Designing a nanobody against a phosphoribosyltransferase

How does a binder cover a surface that is both greasy and charged? This site, on a phosphoribosyltransferase from Spirochaetota, sets aromatic and aliphatic side chains among arginines, lysines and acids. Burying the nonpolar groups is favorable, but burying a charge costs energy unless a partner replaces the water it loses.

Target: MKMLEDIKARIREIAFPEIDLIVGIARGGIIPAAMLAGFLKKDLDFIWFQYRNDLHQVVFDSPLCVKLPEKPLSGKKILLVEDRVKTGSTLLKAKEELEKKGGKIISLAVNGKADISLFDENCFPFPWIMNERI

Starting nanobody: QVQLVESGGGLVQPGGSLRLSCAASGFTGRIYIMGWYRQAPGKQRELVARFVLFILADYADSVKGRFTISGDNAKNTVYLQMNSLKPEDTAVYYCNAITFDSDDDDDPDEYWGQGTQVTVSS

Folding the sequences together gives this model.
């Protein structure tokens, strides 16, 4: 189990490259991206995906990007943040969308393989994950 | 049903100040992001400021140093303190909230307020 301080300590150990913008892959990437934005004192944005069409049917082929970052991307060095990387397919899709807009992507995973991995271990619960109410 | 209730808009002279507030109610999930967008006549809606998990503030470049977002997590309320207002800040200001249910639903729910007019004029 990783405590919040374990994750913060790992962030402090990383020699981050030059970054202009941090983009979190929602939903799981929101919290770690916000932590990194605060730590690096960099701008923050998000990218969202949807698995349902307008008729509420599951789209099995691939997730649809439904919202790109609000901030300008062209020429920016972007730290793309995901909480957990298993297959890498979501990370790859997010990277492709941002590159289409001219971003230069450096990926970060809290757990799993990326350009920067805080951890690359068996699945563990993140300290910011809260139990269901009740 | 989710409700975002905005207040604090109005008419102000250049260099003046206004404070907007937005309270969220009626949601069933966790609010991840609350913030403000604005839309001037003939322009696209643009981000002004947002508060991530009620701890990290994020601003558009055009308002940095002049606007401050703050919040009260217990009340699900965010505030936008707007100082040194300019005619270019004239717009309808919309509250926005992004929520996720606690279940494994990956799709975000996005909500908008009705908007409050801010007019900066002599």
């Amino acid at each position: 189990m990783k405590m919040l301080e374990d994750i913060k300590a790992r962030i402090r150990e990383i020699a981050f490259p030059e970054i202009d913008l941090i983009v979190g892959i929602a939903r799981g990437g929101i919290i770690p991206a916000a932590m990194l934005a605060g730590f690096l004192k960099k701008d923050l944005d998000f990218i969202w995906f949807q698995y349902r069409n307008d008729l509420h049917q599951v789209v099995f082929d691939s997730p649809l990007c439904v919202k790109l970052p609000e901030k300008p991307l062209s020429g920016k060095k972007i730290l793309l943040v995901e909480d957990r990387v298993k297959t890498g397919s979501t990370l790859l899709k997010a990277k492709e969308e941002l590159e289409k807009k001219g971003g230069k992507i450096i990926s970060l995973a809290v757990n799993g393989k990326a350009d920067i991995s805080l951890f690359d271990e068996n699945c563990f619960p993140f300290p910011w994950i809260m139990n269901e109410r009740i | 049903q989710v409700q975002l209730v905005e207040s604090g808009g109005g008419l102000v002279q250049p260099g003046g100040s206004l404070r907007l507030s937005c309270a969220a109610s009626g949601f069933t999930g966790r609010i991840y992001i609350m913030g403000w967008y604005r839309q001037a006549p003939g322009k696209q809606r643009e981000l002004v400021a947002r508060f991530v998990l009620f701890i990290l503030a994020d601003y558009a470049d055009s308002v940095k140093g002049r606007f401050t977002i703050s919040g009260d997590n217990a009340k699900n309320t965010v505030y936008l303190q707007m100082n040194s207002l300019k005619p270019e800040d004239t717009a309808v200001y919309y509250c926005n909230a992004i929520t996720f249910d606690s279940d494994d639903d990956d799709d975000p729910d996005e909500y908008w307020g009705q908007g409050t007019q801010v007019t900066v004029s002599s």

Every structure and outcome here comes from prediction, and nothing has been measured. Residues are numbered sequentially along each chain, without an antibody numbering scheme. Mutations are always in the nanobody, and each candidate is made from and compared with the parent, the best design so far.

1. The first candidate is Gly29Arg/Arg50Gly/Phe100Met. Gly29 has no steady contact, while Phe100 rests on target Arg27 and Ile30. Arg50 pairs with target Asp45, lies against Phe46 and hydrogen-bonds to the Leu44 backbone. The candidate is less likely to bind, by the model, and is dropped. It has no reliable pose, so we can only suspect the loss of a salt bridge and an aromatic ring.

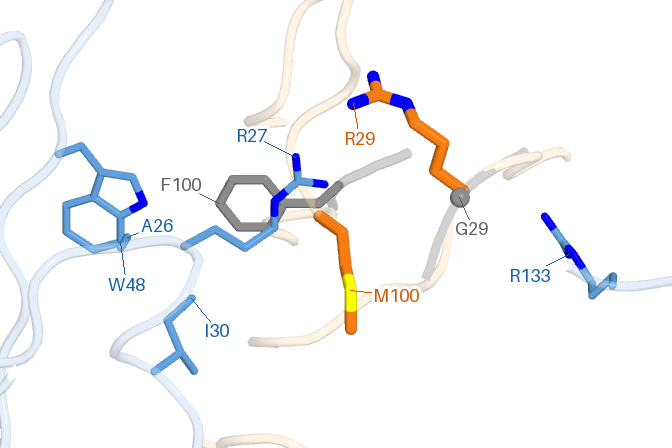
Phe100Met and Gly29Arg are overlaid on the parent's pose near target Arg27, Ile30 and Trp48, with old side chains gray, new ones orange and target residues blue. These views use one predicted model apiece and draw its polar contacts as dashes; only those that persist from model to model count as bonds in the text.

2. In Ile33Phe/Leu56Glu/Phe100Tyr, the outgoing Ile33 touches target Phe46, Leu56 touches target Ala34, and Phe100 covers target Arg27 and Ile30. The combination is predicted to boost binding greatly and becomes the parent. Phe33 reaches target Ile30, Phe46 and Trp48, Tyr100 stays on Arg27, and Glu56 finds no steady partner. A larger ring plausibly fills the hydrophobic patch better, though no mutation is tested alone.

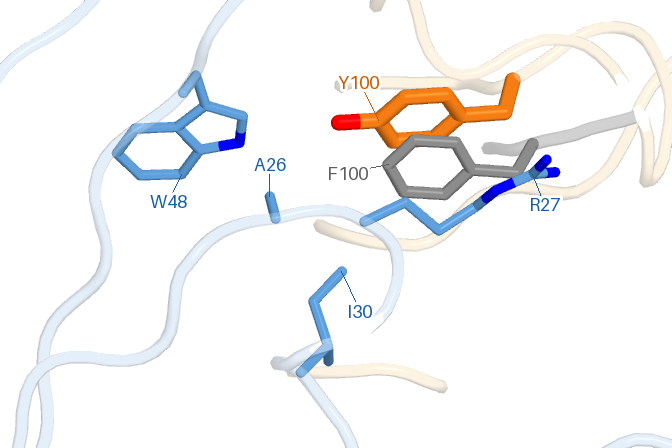
Phe100Tyr is shown with target Ala26, Arg27, Ile30 and Trp48.

3. Tyr59Ala/Asp104Gly alters two peripheral residues: Tyr59 in CDR2 grazes target Lys71, and Asp104 in CDR3 grazes target Arg27 and Arg52. This candidate is superior by the score, and both mutations carry forward. Ala59 makes no lasting contact and Gly104 only brushes target Arg27, whose backbone hydrogen bond from the nanobody passes from Ser102 to Asp101. Glycine may let the loop settle, but the contacts do not clearly explain the gain.

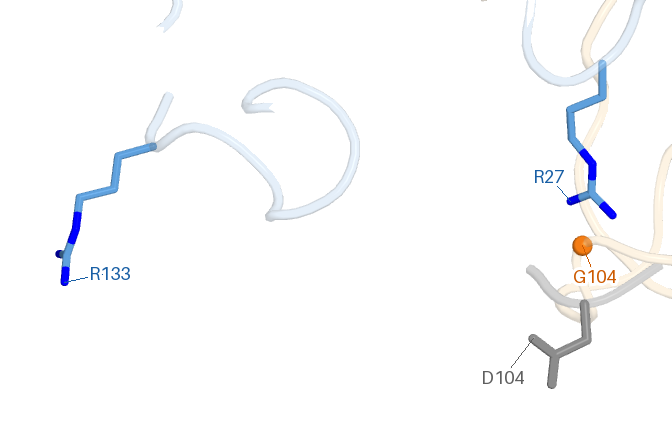
Asp104Gly is shown near target Arg27 and Arg133.

4. Next comes Phe33Trp/Asp107Gln. Phe33 occupies the hydrophobic patch, while Asp107 lies against target Gln50 and Arg52 and hydrogen-bonds to the backbone of Tyr51 and Arg52. The pair is expected to reduce affinity sharply, so the parent stays. No dependable complex emerges. Tryptophan may be too bulky, or the longer, neutral glutamine may miss the backbone bonds.

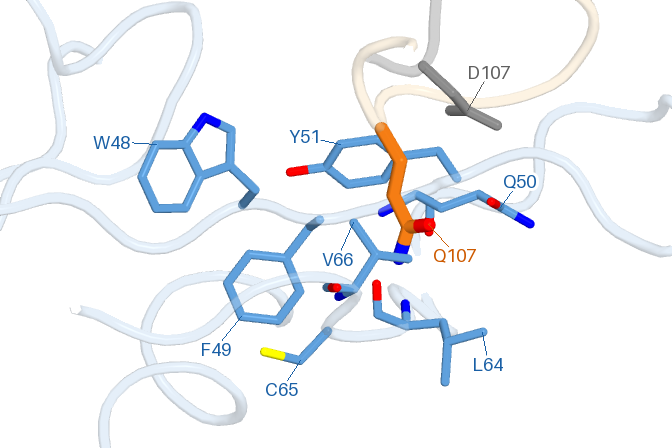
Asp107Gln is overlaid on the parent's pose beside target Trp48, Gln50 and Tyr51.

5. Asp101Asn/Gly104Trp/Asp106Glu reworks CDR3 around target Arg27, which shares a backbone hydrogen bond with Asp101 and is only lightly touched by Gly104 and Asp106. By the model, the result is far less likely to bind, and it is set aside. Its placement is uncertain. Replacing glycine with the largest side chain could disrupt the loop, and losing a negative charge near arginine may add to the cost.

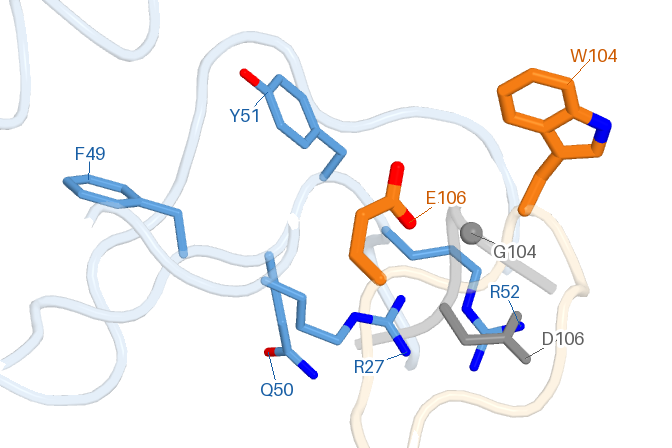
Asp106Glu and Gly104Trp are shown with target Arg27, Tyr51 and Arg52.

6. With Ile98Leu/Tyr100Asp/Asp107Gln, three CDR3 contacts change: Ile98 on target Trp48 and Lys67, Tyr100 on target Arg27, and Asp107 along target Gln50 to Arg52. The candidate is much inferior by the score and is discarded. The model cannot place it confidently. Gln107 recurs from candidate 4, which makes it a suspect, but removing the tyrosine ring could matter as much.

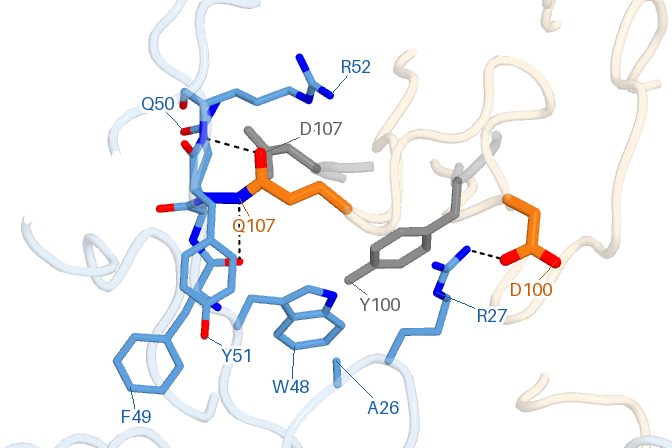
Asp107Gln and Tyr100Asp are shown with target Arg27, Trp48, Gln50 and Arg52.

7. Glu56Leu/Asp105Val exchanges two acids for nonpolar residues, restoring the original leucine. Glu56 skims target Leu44, and Asp105 skims target Arg27. A large boost to binding is predicted, and this becomes the parent. Val105 now lies against target Arg52, while Leu56 brushes target Ala34 and Leu44. Nanobody Asp106 also settles onto target Arg27, and Pro108 onto target Val66. Arginine offers a hydrocarbon stem as well as a charge, so valine can suit it, and shedding two poorly paired acids may lower the cost of desolvation.

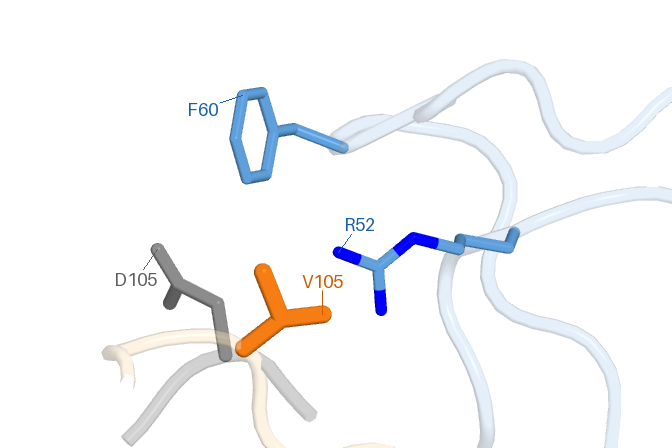
Asp105Val is shown with target Arg52 and Phe60.

8. Consider Asp58Glu/Ser102Glu. Asp58 forms a salt bridge with target Lys71, and Ser102 has only a glancing contact with target Glu132. Predicted binding is essentially unchanged, and the parent is retained. Glu58 gives up the lysine and grazes target Leu44 and Phe46, while Glu102 pairs with target Arg27. One salt bridge may simply compensate for the other.

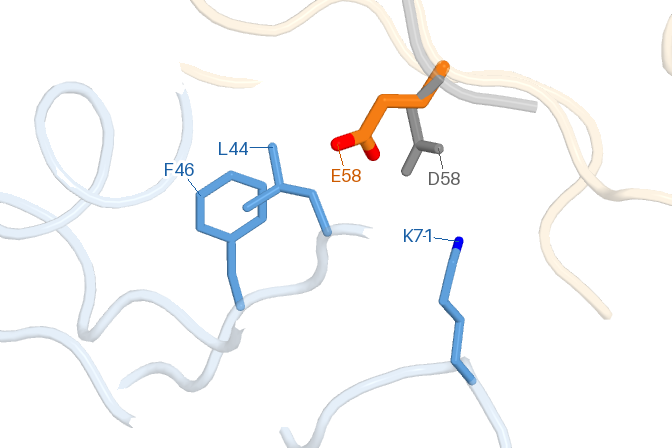
Asp58Glu is shown with target Leu44, Phe46 and Lys71.

9. Phe33Val/Asp58Asn/Val105Asp changes the ring on target Ala26, Ile30, Phe46 and Trp48, the acid paired with target Lys71, and the valine on target Arg52. Affinity is expected to fall steeply, and none of these mutations is kept. Val33 scarcely reaches target Trp48, Asn58 hydrogen-bonds to the target Leu44 backbone, and Asp105 forms a salt bridge with target Arg52. The new polar contacts apparently cannot repay the lost nonpolar packing.

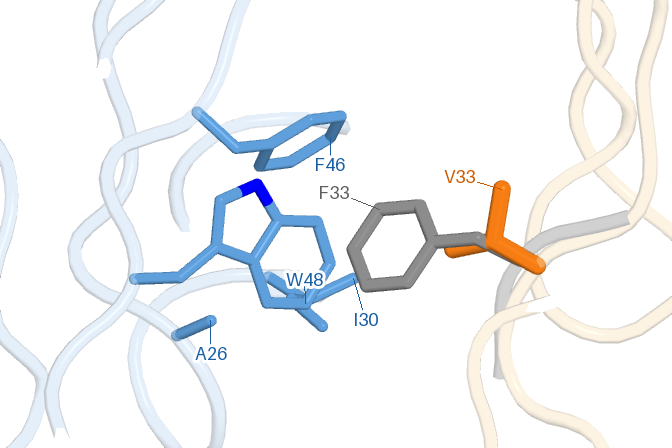
Phe33Val is shown with target Ala26, Ile30, Phe46 and Trp48.

10. In Tyr100Gly/Asp107Glu, Tyr100 starts against target Arg27, and Asp107 holds its backbone bonds plus a salt bridge to target Arg52. The score rates this candidate far inferior, leaving the parent in place. The pose shifts: Gly100 hardly meets target Arg27, Glu107 contacts only target Gln50, and nanobody Asp106 takes over the bridge to Arg52. Since glutamate preserves the charge, the lost backbone bonds suggest that length matters at 107, although the missing ring may also drive the shift.

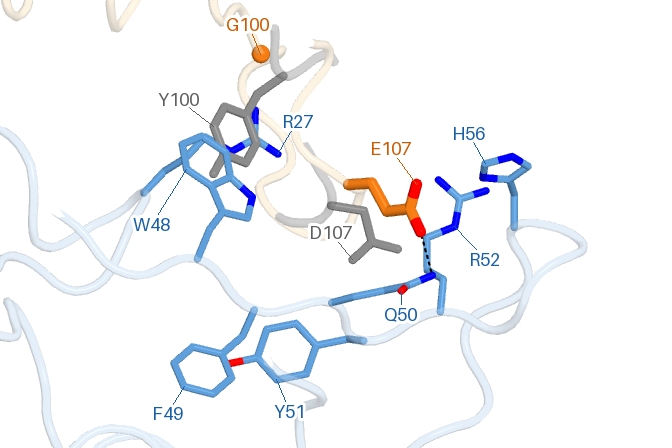
Asp107Glu and Tyr100Gly are shown with target Arg27, Gln50, Tyr51 and Arg52.

11. Phe33Ile/Arg50Lys/Tyr100Leu replaces the residues on the hydrophobic patch, target Asp45 and target Arg27, respectively. The set is predicted to diminish binding greatly and is rejected. No convincing pose remains. Each mutation keeps a broad chemical property but removes a flat group, so shape may matter as well as hydrophobicity and charge.

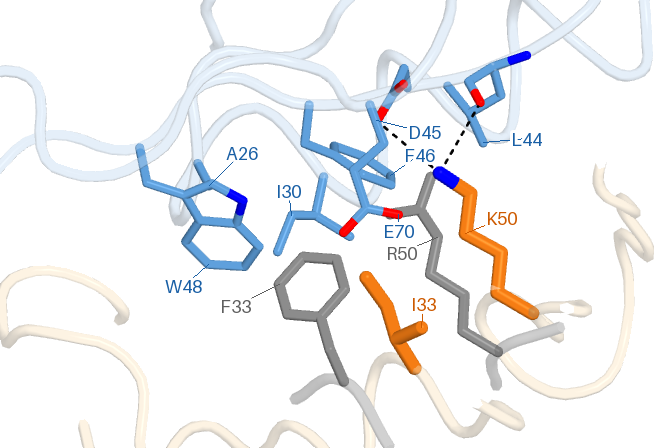
Arg50Lys and Phe33Ile are shown with target Ile30, Asp45, Phe46 and Trp48.

12. Phe33Val/Asp107Asn acts on the ring in the hydrophobic patch and the acid bound to target Tyr51 and Arg52. The model makes binding much less likely, so the parent stands. Val33 contacts only target Trp48. Asn107 keeps the bond to the target Tyr51 backbone but loses both the backbone bond and the salt bridge to Arg52. An underfilled patch and a missing charge are both plausible causes.

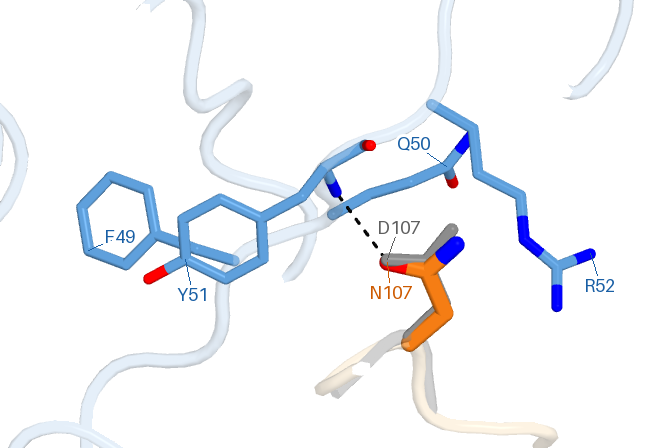
Asp107Asn is shown beside target Gln50, Tyr51 and Arg52.

13. Asp58Ser/Tyr100Phe/Asp106Ser involves the salt bridge to target Lys71 and two partners of target Arg27, the tyrosine ring and the charge-paired Asp106. These mutations are expected to reduce affinity heavily and are not adopted. The binding mode is unresolved. Phe100 is compatible with the starting interface, so losing two salt bridges seems the likelier cause, though the tyrosine hydroxyl may contribute.

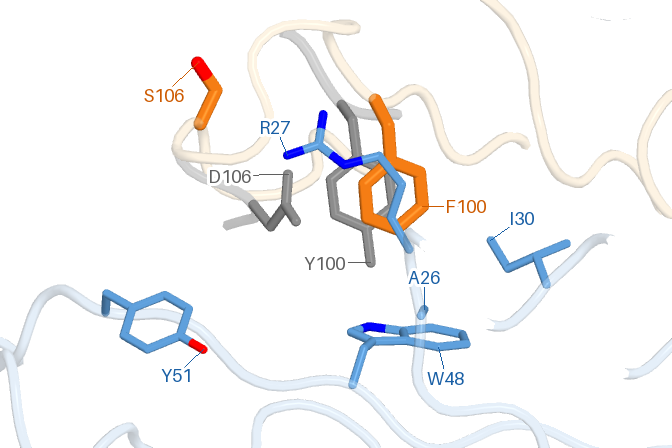
Tyr100Phe and Asp106Ser are shown with target Arg27, Ile30, Trp48 and Tyr51.

14. Arg30Asn/Asp58Phe concerns two charge pairs, nanobody Arg30 with target Glu132 and nanobody Asp58 with target Lys71. By the score it is far inferior, and the parent continues. There is no trustworthy pose to inspect, but neither replacement can form a salt bridge, which may explain the drop.

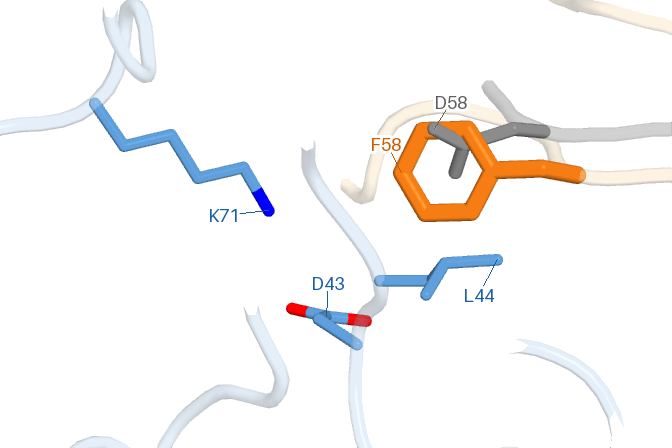
Asp58Phe is shown near target Asp43, Leu44 and Lys71.

15. Leu53Ile/Asp58Tyr alters CDR2, where Leu53 nestles against the target helix at Ile30 and Ile31, and Asp58 pairs with target Lys71. Predicted binding diminishes greatly, and the candidate is dropped. It too lacks a credible pose. An aromatic at 58 again accompanies a large loss, perhaps through bulk or lost charge, but isoleucine's different branching could also fit the helix poorly.

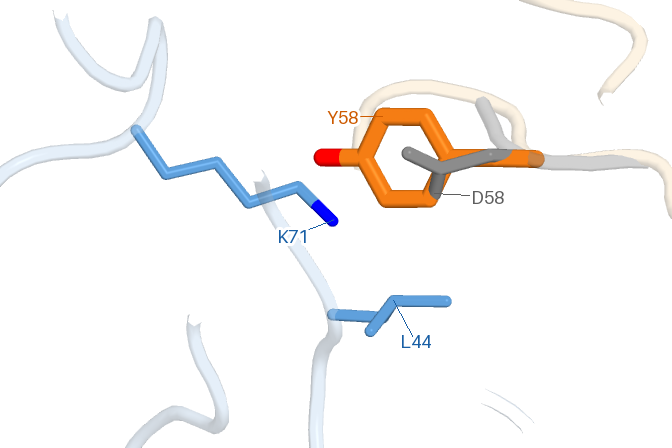
Asp58Tyr is overlaid on the parent's pose near target Leu44 and Lys71.

The best design overall is candidate 7, which carries Ile33Phe/Tyr59Ala/Phe100Tyr/Asp104Gly/Asp105Val. Its interface is modelled with confidence, and it is far superior to the start by the score.

Final nanobody: QVQLVESGGGLVQPGGSLRLSCAASGFTGRIYFMGWYRQAPGKQRELVARFVLFILADAADSVKGRFTISGDNAKNTVYLQMNSLKPEDTAVYYCNAITYDSDGVDDPDEYWGQGTQVTVSS

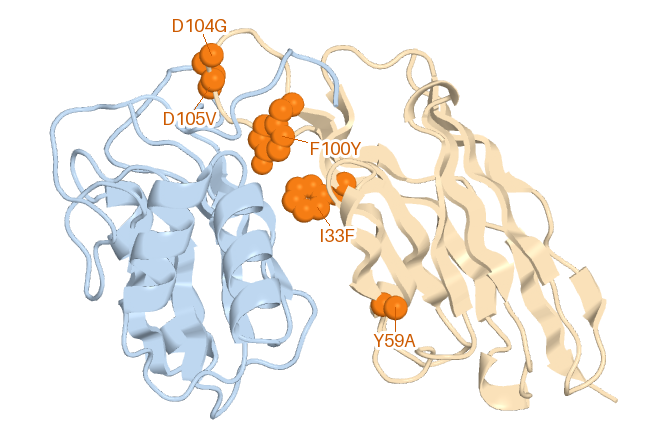
The final complex is shown with the target pale blue, the nanobody pale orange and side chains that differ from the start as orange spheres.

What does this target want? Because the mutations come in groups, each preference is an inference. The predictions favor a nonpolar center, with nanobody Phe33 on target Ala26, Ile30, Phe46 and Trp48, supported by Leu53, Ile98 and Pro108. They favor an aromatic ring at nanobody position 100 against target Arg27, a small nonpolar residue at 105 against target Arg52, and a short acid at 107 that reaches both that arginine and the neighboring backbone.

Around this center, the predictions favor complementary charges: nanobody Arg30, Arg50, Asp58, Asp106 and Glu110 meet target Glu132, Asp45, Lys71, Arg27 and Lys67, respectively. They argue against shrinking or enlarging Phe33, removing the ring at 100, lengthening or neutralizing Asp107, placing a neutral residue at 58 or adding bulk at 104. A new salt bridge is not predicted to be enough when close packing is lost with it.